The target was a MoaD/ThiS family protein from Micrococcales.

Target sequence: MPQIRVRFFAAAREAFGTKESTAAASTIDELMTTLTKDASTEATTVISRSSFLVNAVAATDPQAPLSEGDTVDVLPPFAGG

Starting antibody Fv, with its heavy (H:) and light (L:) chains each numbered sequentially: VH: QVQLQESGPGLVKPSETLSLTCTVSGFNIKDYFIHWVRQAPGKGLEWLGVIDYDGDALYNTPFTSRLTISVDTSKNQFSLKLSSVTAADTAVYYCARGVWDYMDHWGQGTLVTVSS VL: EIVLTQSPDFQSVTPKEKVTITCRASQSVSKLLHWYQQKPDQSPKLLIKHASTLESGIPSRFSGSGSGTDFTLTINSLEAEDAATYYCQQPMRPPFTFGQGTKLEIK

Backbone model:
């Protein structure tokens, strides 16, 4: 299981109480499951609405593979004004 | 109201460092990113980089050796420094608020001319 | 780096006409493409995000479509105030490049 560096931004940072973490996951879908399994309802909702970057590149396929040491950025949608 | 205002010297000599600030108000900087974009006279838009309130920045590759983007959260100010400037760095410089991928509010821009 | 090529570079148009601007990416950007409008001596303004989502406050005569590498901005009934330069921009992969711009002029 690859070890992934996770960075949380904006509402995700607040919901998880940290700007970064690590997690074991082979895909974005698995990462989402891992991040939410013991999370609050708020954090689970934030993750479900978030976009993800893998090594600064937008991840558009939740089944795309992750590799050991990849950095995943969690980018929730932002409220306007 | 969401507001971004760029400021800095209008004229910079070649080989010196261009320094700009972007002062922001009307939103919580923890929820957004600040992008820097420039536009040479009569030319298109060129993305320079992006930063969050923690100071984590990403730069356009050609600029990684000359460009520093930073933040002073106590002043709601973002800064840009571009070293070793030439005439090719003459442009209007914008800061813009947005999410990671799009910029929904832009400053008015400030012209910087690089000239002897 | 992902290159965005707009077509045409310049177009002279008549009010009330339908105008179509294209943006072609050198590699797939999925739906991750944005359109900005820049009127003379003004800052850019976000028009369309994620290929087809109209930004709040933008007139409904503007629309966007496309996915992958081929994208279109459409102005269904051009108004005089739409004279501007239009830019596409991709956020799929840094650097977040812009197209070269399409300038629309009236007449």

All structures and outcomes described here came from computational prediction, not from measurement.

The first variant changed the binder by H:Phe33Glu, in CDR-H1. The starting design could not be placed reliably on the target, so the phenylalanine had no assignable contacts. What followed for predicted binding was impairment. The variant had no reliable placement either, leaving no structural explanation, and the starting design remained the current lead.

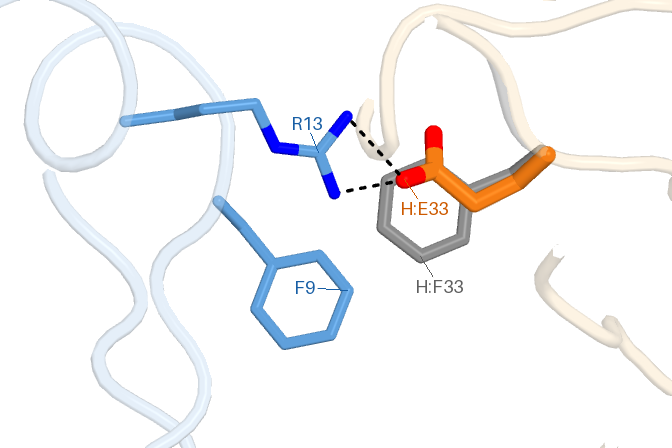
H:Phe33Glu near target Phe9 and Arg13, with the old binder laid onto the new pose, the old side chain gray, the new one orange and target residues blue. Here and below, any dashes link polar atoms that lie close in one sampled model; the description keeps to bonds found in a majority of the models.

The edit H:Asp54Arg reversed the charge of a CDR-H2 aspartate whose partners were likewise unknown. Bearing this substitution, the binder was predicted to bind less strongly than the current lead. Its position on the target stayed uncertain, and the edit was dropped.

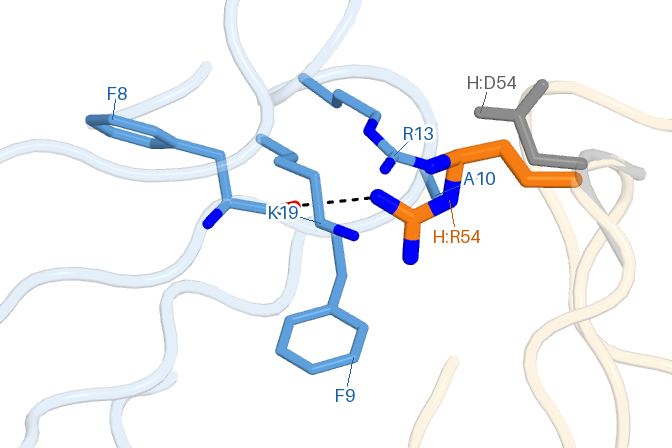
H:Asp54Arg near target Phe8, Phe9, Ala10, Arg13 and Lys19, with the old binder laid onto the new pose.

H:Asp54Leu replaced the same aspartate with a nonpolar side chain. Compared with the current lead, it produced far tighter predicted binding. The complex now adopted a well-defined arrangement in which H:Leu54 rested against target Ala10 and Arg13. An alanine methyl group and the hydrocarbon stem of an arginine offer a small nonpolar surface, which probably suited leucine better than either charged residue. This variant became the current lead.

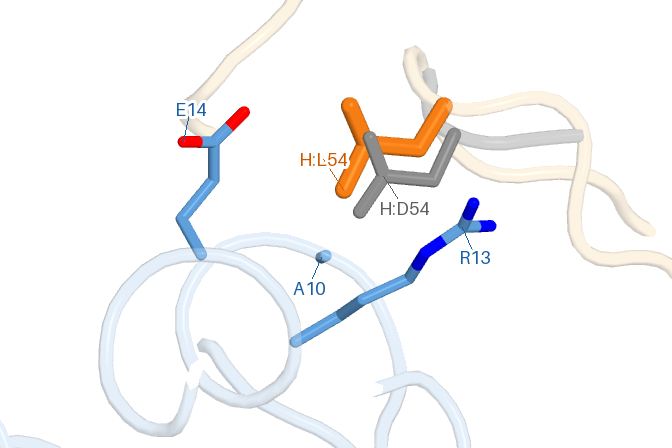
H:Asp54Leu near target Ala10, Arg13 and Glu14, with the old binder laid onto the new pose.

In CDR-H3, H:Trp100Gln removed a tryptophan that hydrogen-bonded to target Ser51 and lay against Ser51, Leu53, Ala58 and Leu75. Predicted binding went sharply down relative to the current lead, and the binder could no longer be placed with confidence. Glutamine can donate a hydrogen bond, but it presumably could not replace the broad indole ring on this mostly hydrophobic patch. The tryptophan was kept.

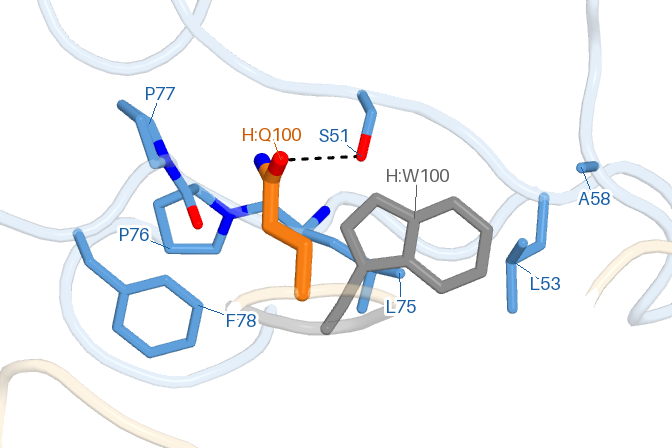
H:Trp100Gln among target Ser51, Leu53, Ala58 and Leu75 through Phe78.

The next edit was L:Met92Leu, in CDR-L3, where methionine touched target Thr60 and shared a backbone-to-backbone hydrogen bond with Ala58. As a consequence, modelled binding worsened. Leucine preserved the backbone bond but contacted target Val57 and Ala58 instead of Thr60, suggesting that the longer, unbranched methionine better fitted this edge of the site. The edit was not retained.

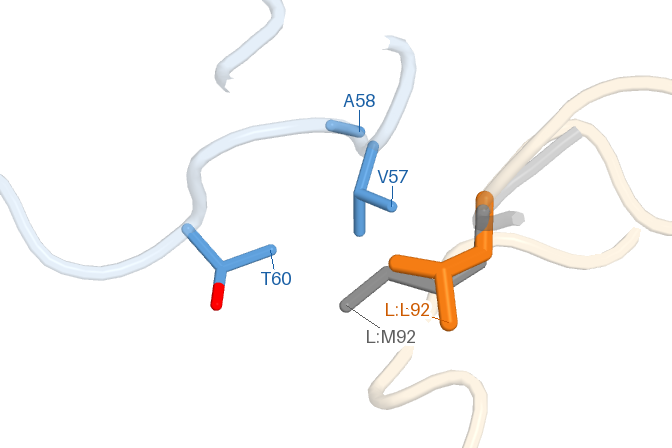
L:Met92Leu beside target Val57, Ala58 and Thr60.

The binder was then changed by L:His50Ile, at a CDR-L2 histidine with no consistent target contact. The predicted result was weaker binding. Isoleucine made no lasting contact either, so the contacts did not explain the loss, and histidine stayed.

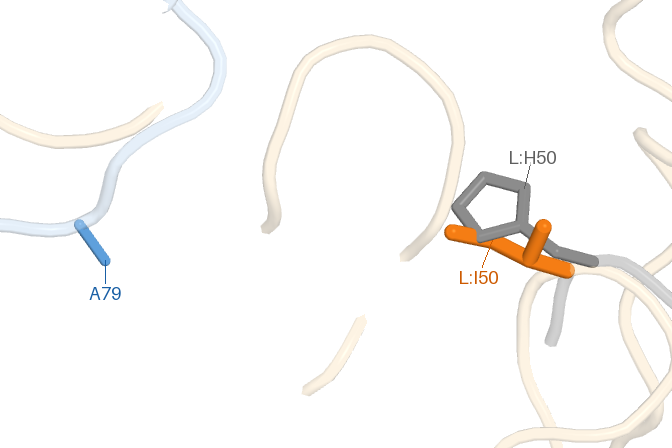
L:His50Ile shown with target Ala79.

H:Leu58Ile altered a CDR-H2 leucine that lay against target Phe9 and Leu75. With this substitution, the binder was expected to hold the target less strongly. Isoleucine reached only Phe9, and the hydrogen bond from H:Trp100 to target Ser51 also disappeared. Moving the side-chain branch closer to the backbone apparently disturbed the fit beyond the edited position. The current lead was unchanged.

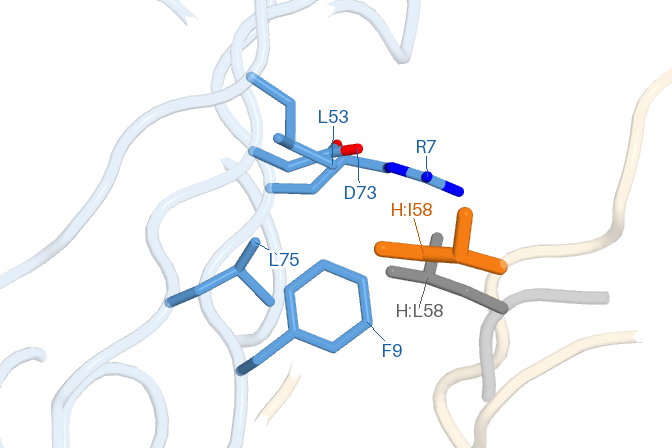
H:Leu58Ile among target Arg7, Phe9, Leu53, Asp73 and Leu75.

H:Leu54Ile made the same exchange of isomers at the leucine touching target Ala10 and Arg13. Set against the current lead, it gave looser predicted binding. Isoleucine kept both partners, but nearby H:Asp56 lost its packing against Arg13. Shape therefore seemed to matter here as well as hydrophobicity, and leucine was retained.

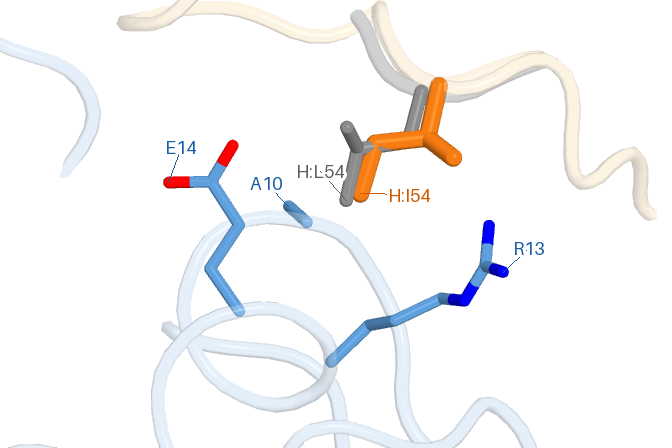
H:Leu54Ile beside target Ala10, Arg13 and Glu14.

H:Leu54Gln put a polar amide where leucine met target Ala10 and Arg13. Computed binding was down from the current lead. Glutamine hydrogen-bonded to the Ala10 backbone, bonded to Arg13 through both its side chain and its backbone, and still lay against that arginine. However, packing against Ala10 was lost, as was that of H:Tyr53 against target Glu14. Polar groups must shed water before they pair at an interface, so the new bonds may have returned too little to offset the lost packing. The edit was discarded.

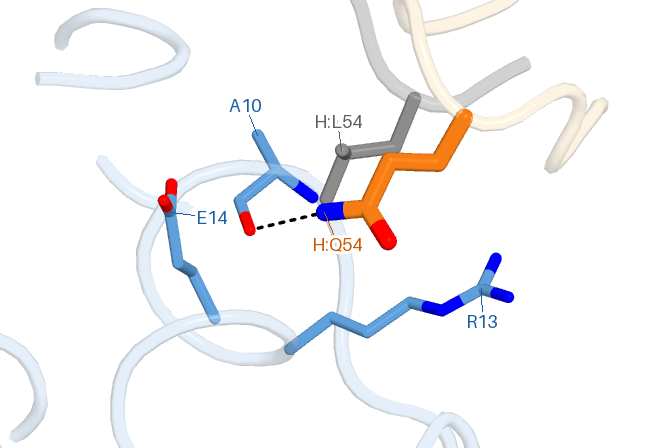
H:Leu54Gln beside target Ala10, Arg13 and Glu14.

L:Phe96Trp enlarged a CDR-L3 aromatic residue that only grazed target Ala56. Predicted binding improved, and the variant became the current lead. The tryptophan had no persistent contact with the target, so direct interactions did not account for the gain. This position commonly lies where the two variable domains meet, and the larger ring may have helped support the binding loops.

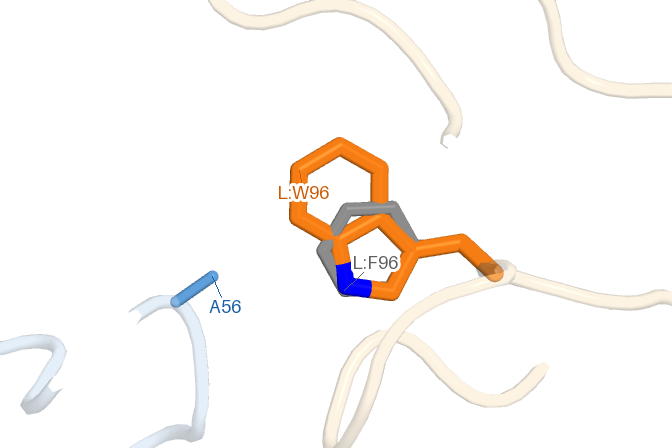
L:Phe96Trp shown with target Ala56.

The binder was next changed by H:Ala57Arg, at a CDR-H2 alanine in marginal contact with target Phe9. There was essentially no net effect on predicted binding. Arginine also just brushed Phe9, suggesting that its added length and charge found no useful partner. Alanine stayed in the current lead.

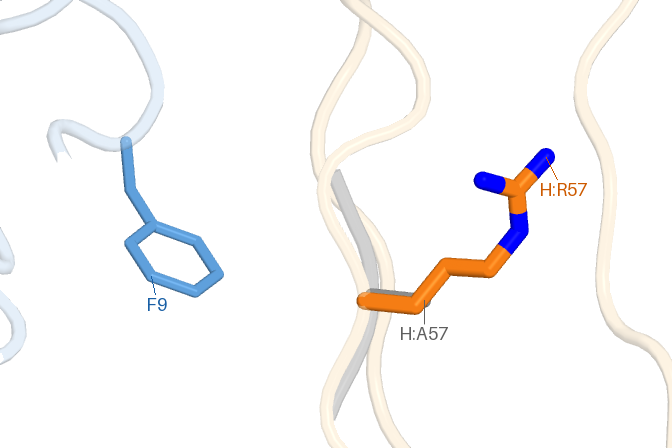
H:Ala57Arg beside target Phe9.

H:Val99Gly removed a CDR-H3 side chain that rested against target Phe78. Bearing this edit, the binder was predicted to bind more strongly. Glycine itself scarcely reached Phe78, but H:Phe33 now packed against that ring. The space or backbone freedom provided by glycine may have allowed the two aromatic residues to meet. This variant became the current lead.

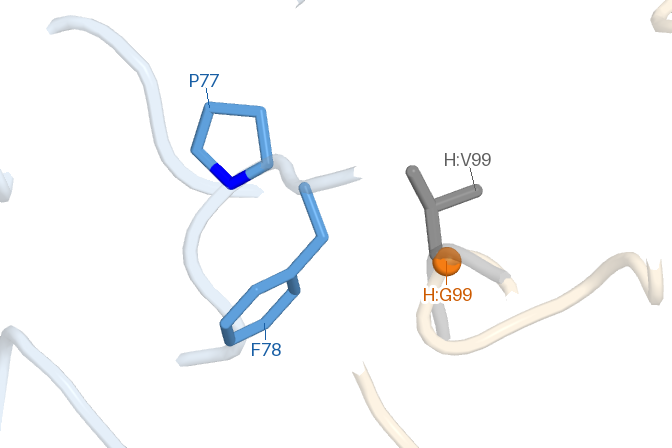
H:Val99Gly beside target Pro77 and Phe78.

H:Trp100Val replaced the tryptophan that, in the current lead, covered target Ser51, Leu53 and Leu75 and hydrogen-bonded to Ser51. By comparison, it produced far looser predicted binding. Valine touched only Leu75, while H:Phe33 and H:Leu58 both lost their packing against that target residue. Together with the glutamine variant, this suggested that neither a polar group nor a small hydrophobic one could stand in for the indole, which may also have steadied neighbouring contacts. Tryptophan was again kept.

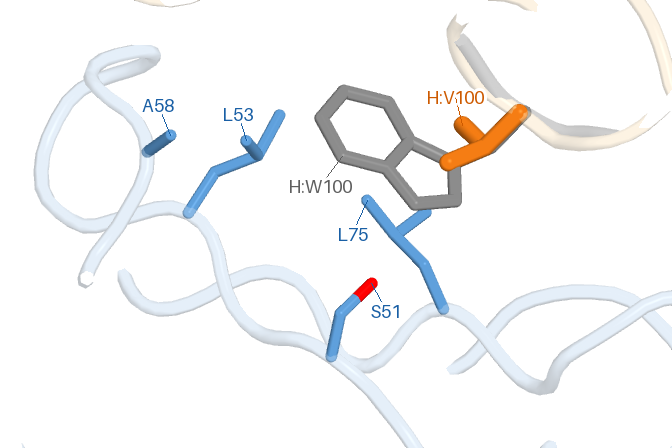
H:Trp100Val among target Ser51, Leu53, Ala58 and Leu75.

H:Tyr102Phe removed the hydroxyl from a CDR-H3 tyrosine that did not consistently touch the target. Predicted binding was about level with the current lead. The new phenylalanine and H:Asp104 both met target Phe78, and H:Asp31 met Ala79, but H:Phe33 lost its contact with Phe78. These changes may have offset one another, and the edit was not carried forward.

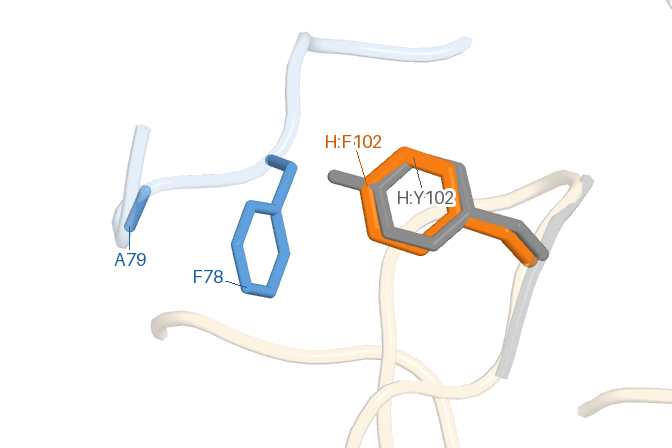
H:Tyr102Phe beside target Phe78 and Ala79.

H:Ala57Leu added nonpolar bulk to the alanine at the fringe of target Phe9. Modelled binding held roughly steady. Leucine only skimmed target Arg7 and Phe9, while H:Phe33 lost its packing against Leu75 and Phe78, and H:Leu54 its packing against Ala10. The contacts did not explain why these losses carried no clear cost. The current lead stood.

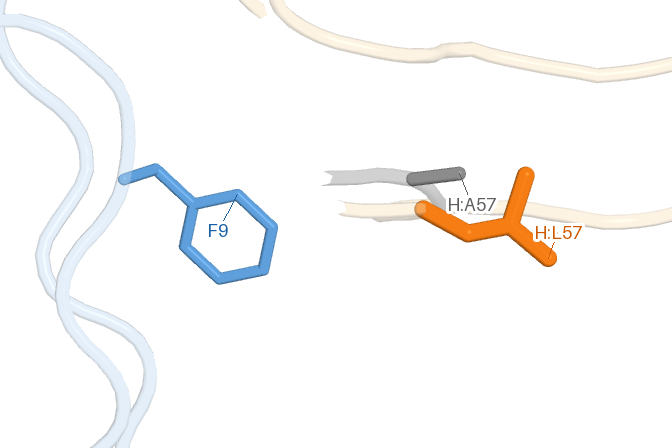
H:Ala57Leu beside target Phe9.

In CDR-L1, the binder was changed by L:Ser30Asp, at a serine that touched target Thr60. Little net change in predicted binding followed. Aspartate kept the contact and added a hydrogen bond to Thr60, whose benefit may have been cancelled by the cost of partly removing water from a charged group. Serine was retained.

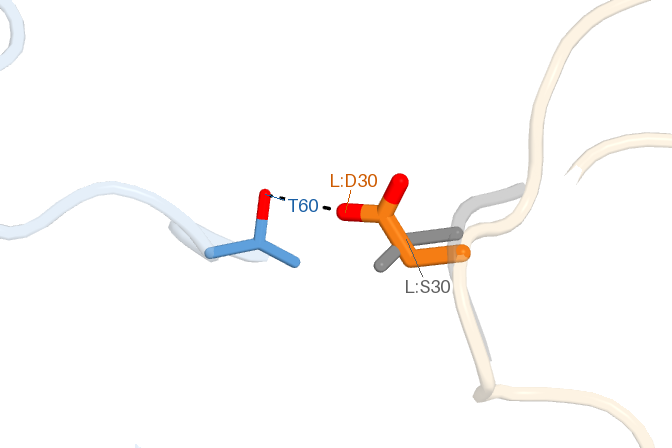
L:Ser30Asp beside target Thr60.

H:Ala57Ile introduced a beta-branched side chain where alanine lightly touched target Phe9. With this substitution, the binder was predicted to bind about as strongly as the current lead. Isoleucine made only glancing contact with target Arg7 and Phe9, consistent with a position too peripheral for its side chain to matter much. The edit was not adopted.

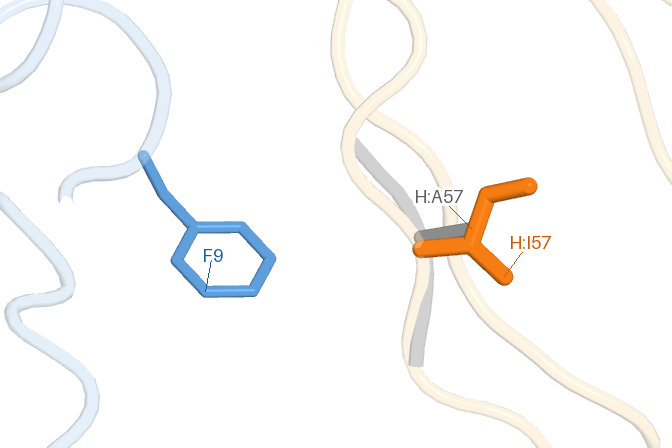
H:Ala57Ile beside target Phe9.

The best design overall carried H:Asp54Leu/H:Val99Gly/L:Phe96Trp. It was predicted to bind far better than the starting design, and its interface was modelled with confidence.

Final sequence: VH: QVQLQESGPGLVKPSETLSLTCTVSGFNIKDYFIHWVRQAPGKGLEWLGVIDYLGDALYNTPFTSRLTISVDTSKNQFSLKLSSVTAADTAVYYCARGGWDYMDHWGQGTLVTVSS VL: EIVLTQSPDFQSVTPKEKVTITCRASQSVSKLLHWYQQKPDQSPKLLIKHASTLESGIPSRFSGSGSGTDFTLTINSLEAEDAATYYCQQPMRPPWTFGQGTKLEIK

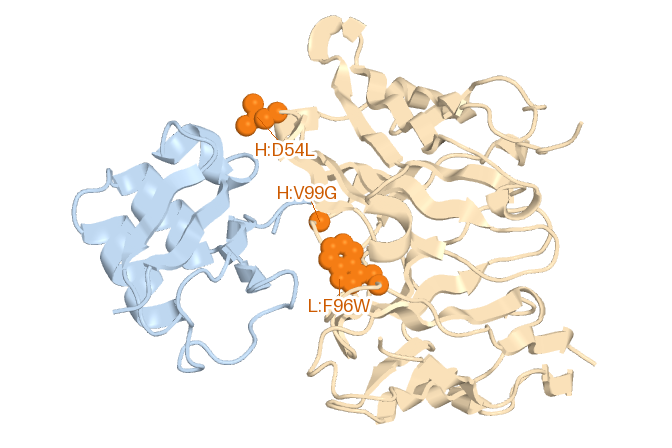
The whole final complex, with the target pale blue, the binder pale orange and the side chains that differ from the start shown as orange spheres.

Taken together, the predictions favored a binder that covered the target's hydrophobic surface at Phe9, Leu53, Leu75 and Phe78 with well-fitted heavy-chain residues. The large ring of H:Trp100 spanned Leu53 and Leu75 while hydrogen-bonding to Ser51, H:Leu58 bridged Phe9 and Leu75, and aromatic H:Phe33 met Phe9, Leu75 and Phe78. Beside this surface, leucine was the preferred residue at H:54, against target Ala10 and Arg13. It was flanked by polar contacts that no edit tested directly: hydrogen bonds from H:Asp52 to the Ala10 backbone and from H:Tyr53 to Glu14, and a salt bridge from H:Asp56 to Arg13. The light chain engaged target Ala56, Val57, Ala58 and Thr60 through L:Ser30, L:Met92, L:Arg93 and L:Pro94, with flexible methionine preferred over leucine at L:92.

The predictions also favored glycine at H:99 and tryptophan at L:96, probably for indirect reasons, and were indifferent to larger residues at H:57, phenylalanine at H:102 and aspartate at L:30. They disfavored charged or polar residues at H:54, isoleucine at H:54, H:58 or L:50, glutamate at H:33 in the starting design and, most strongly, a smaller side chain in place of H:Trp100.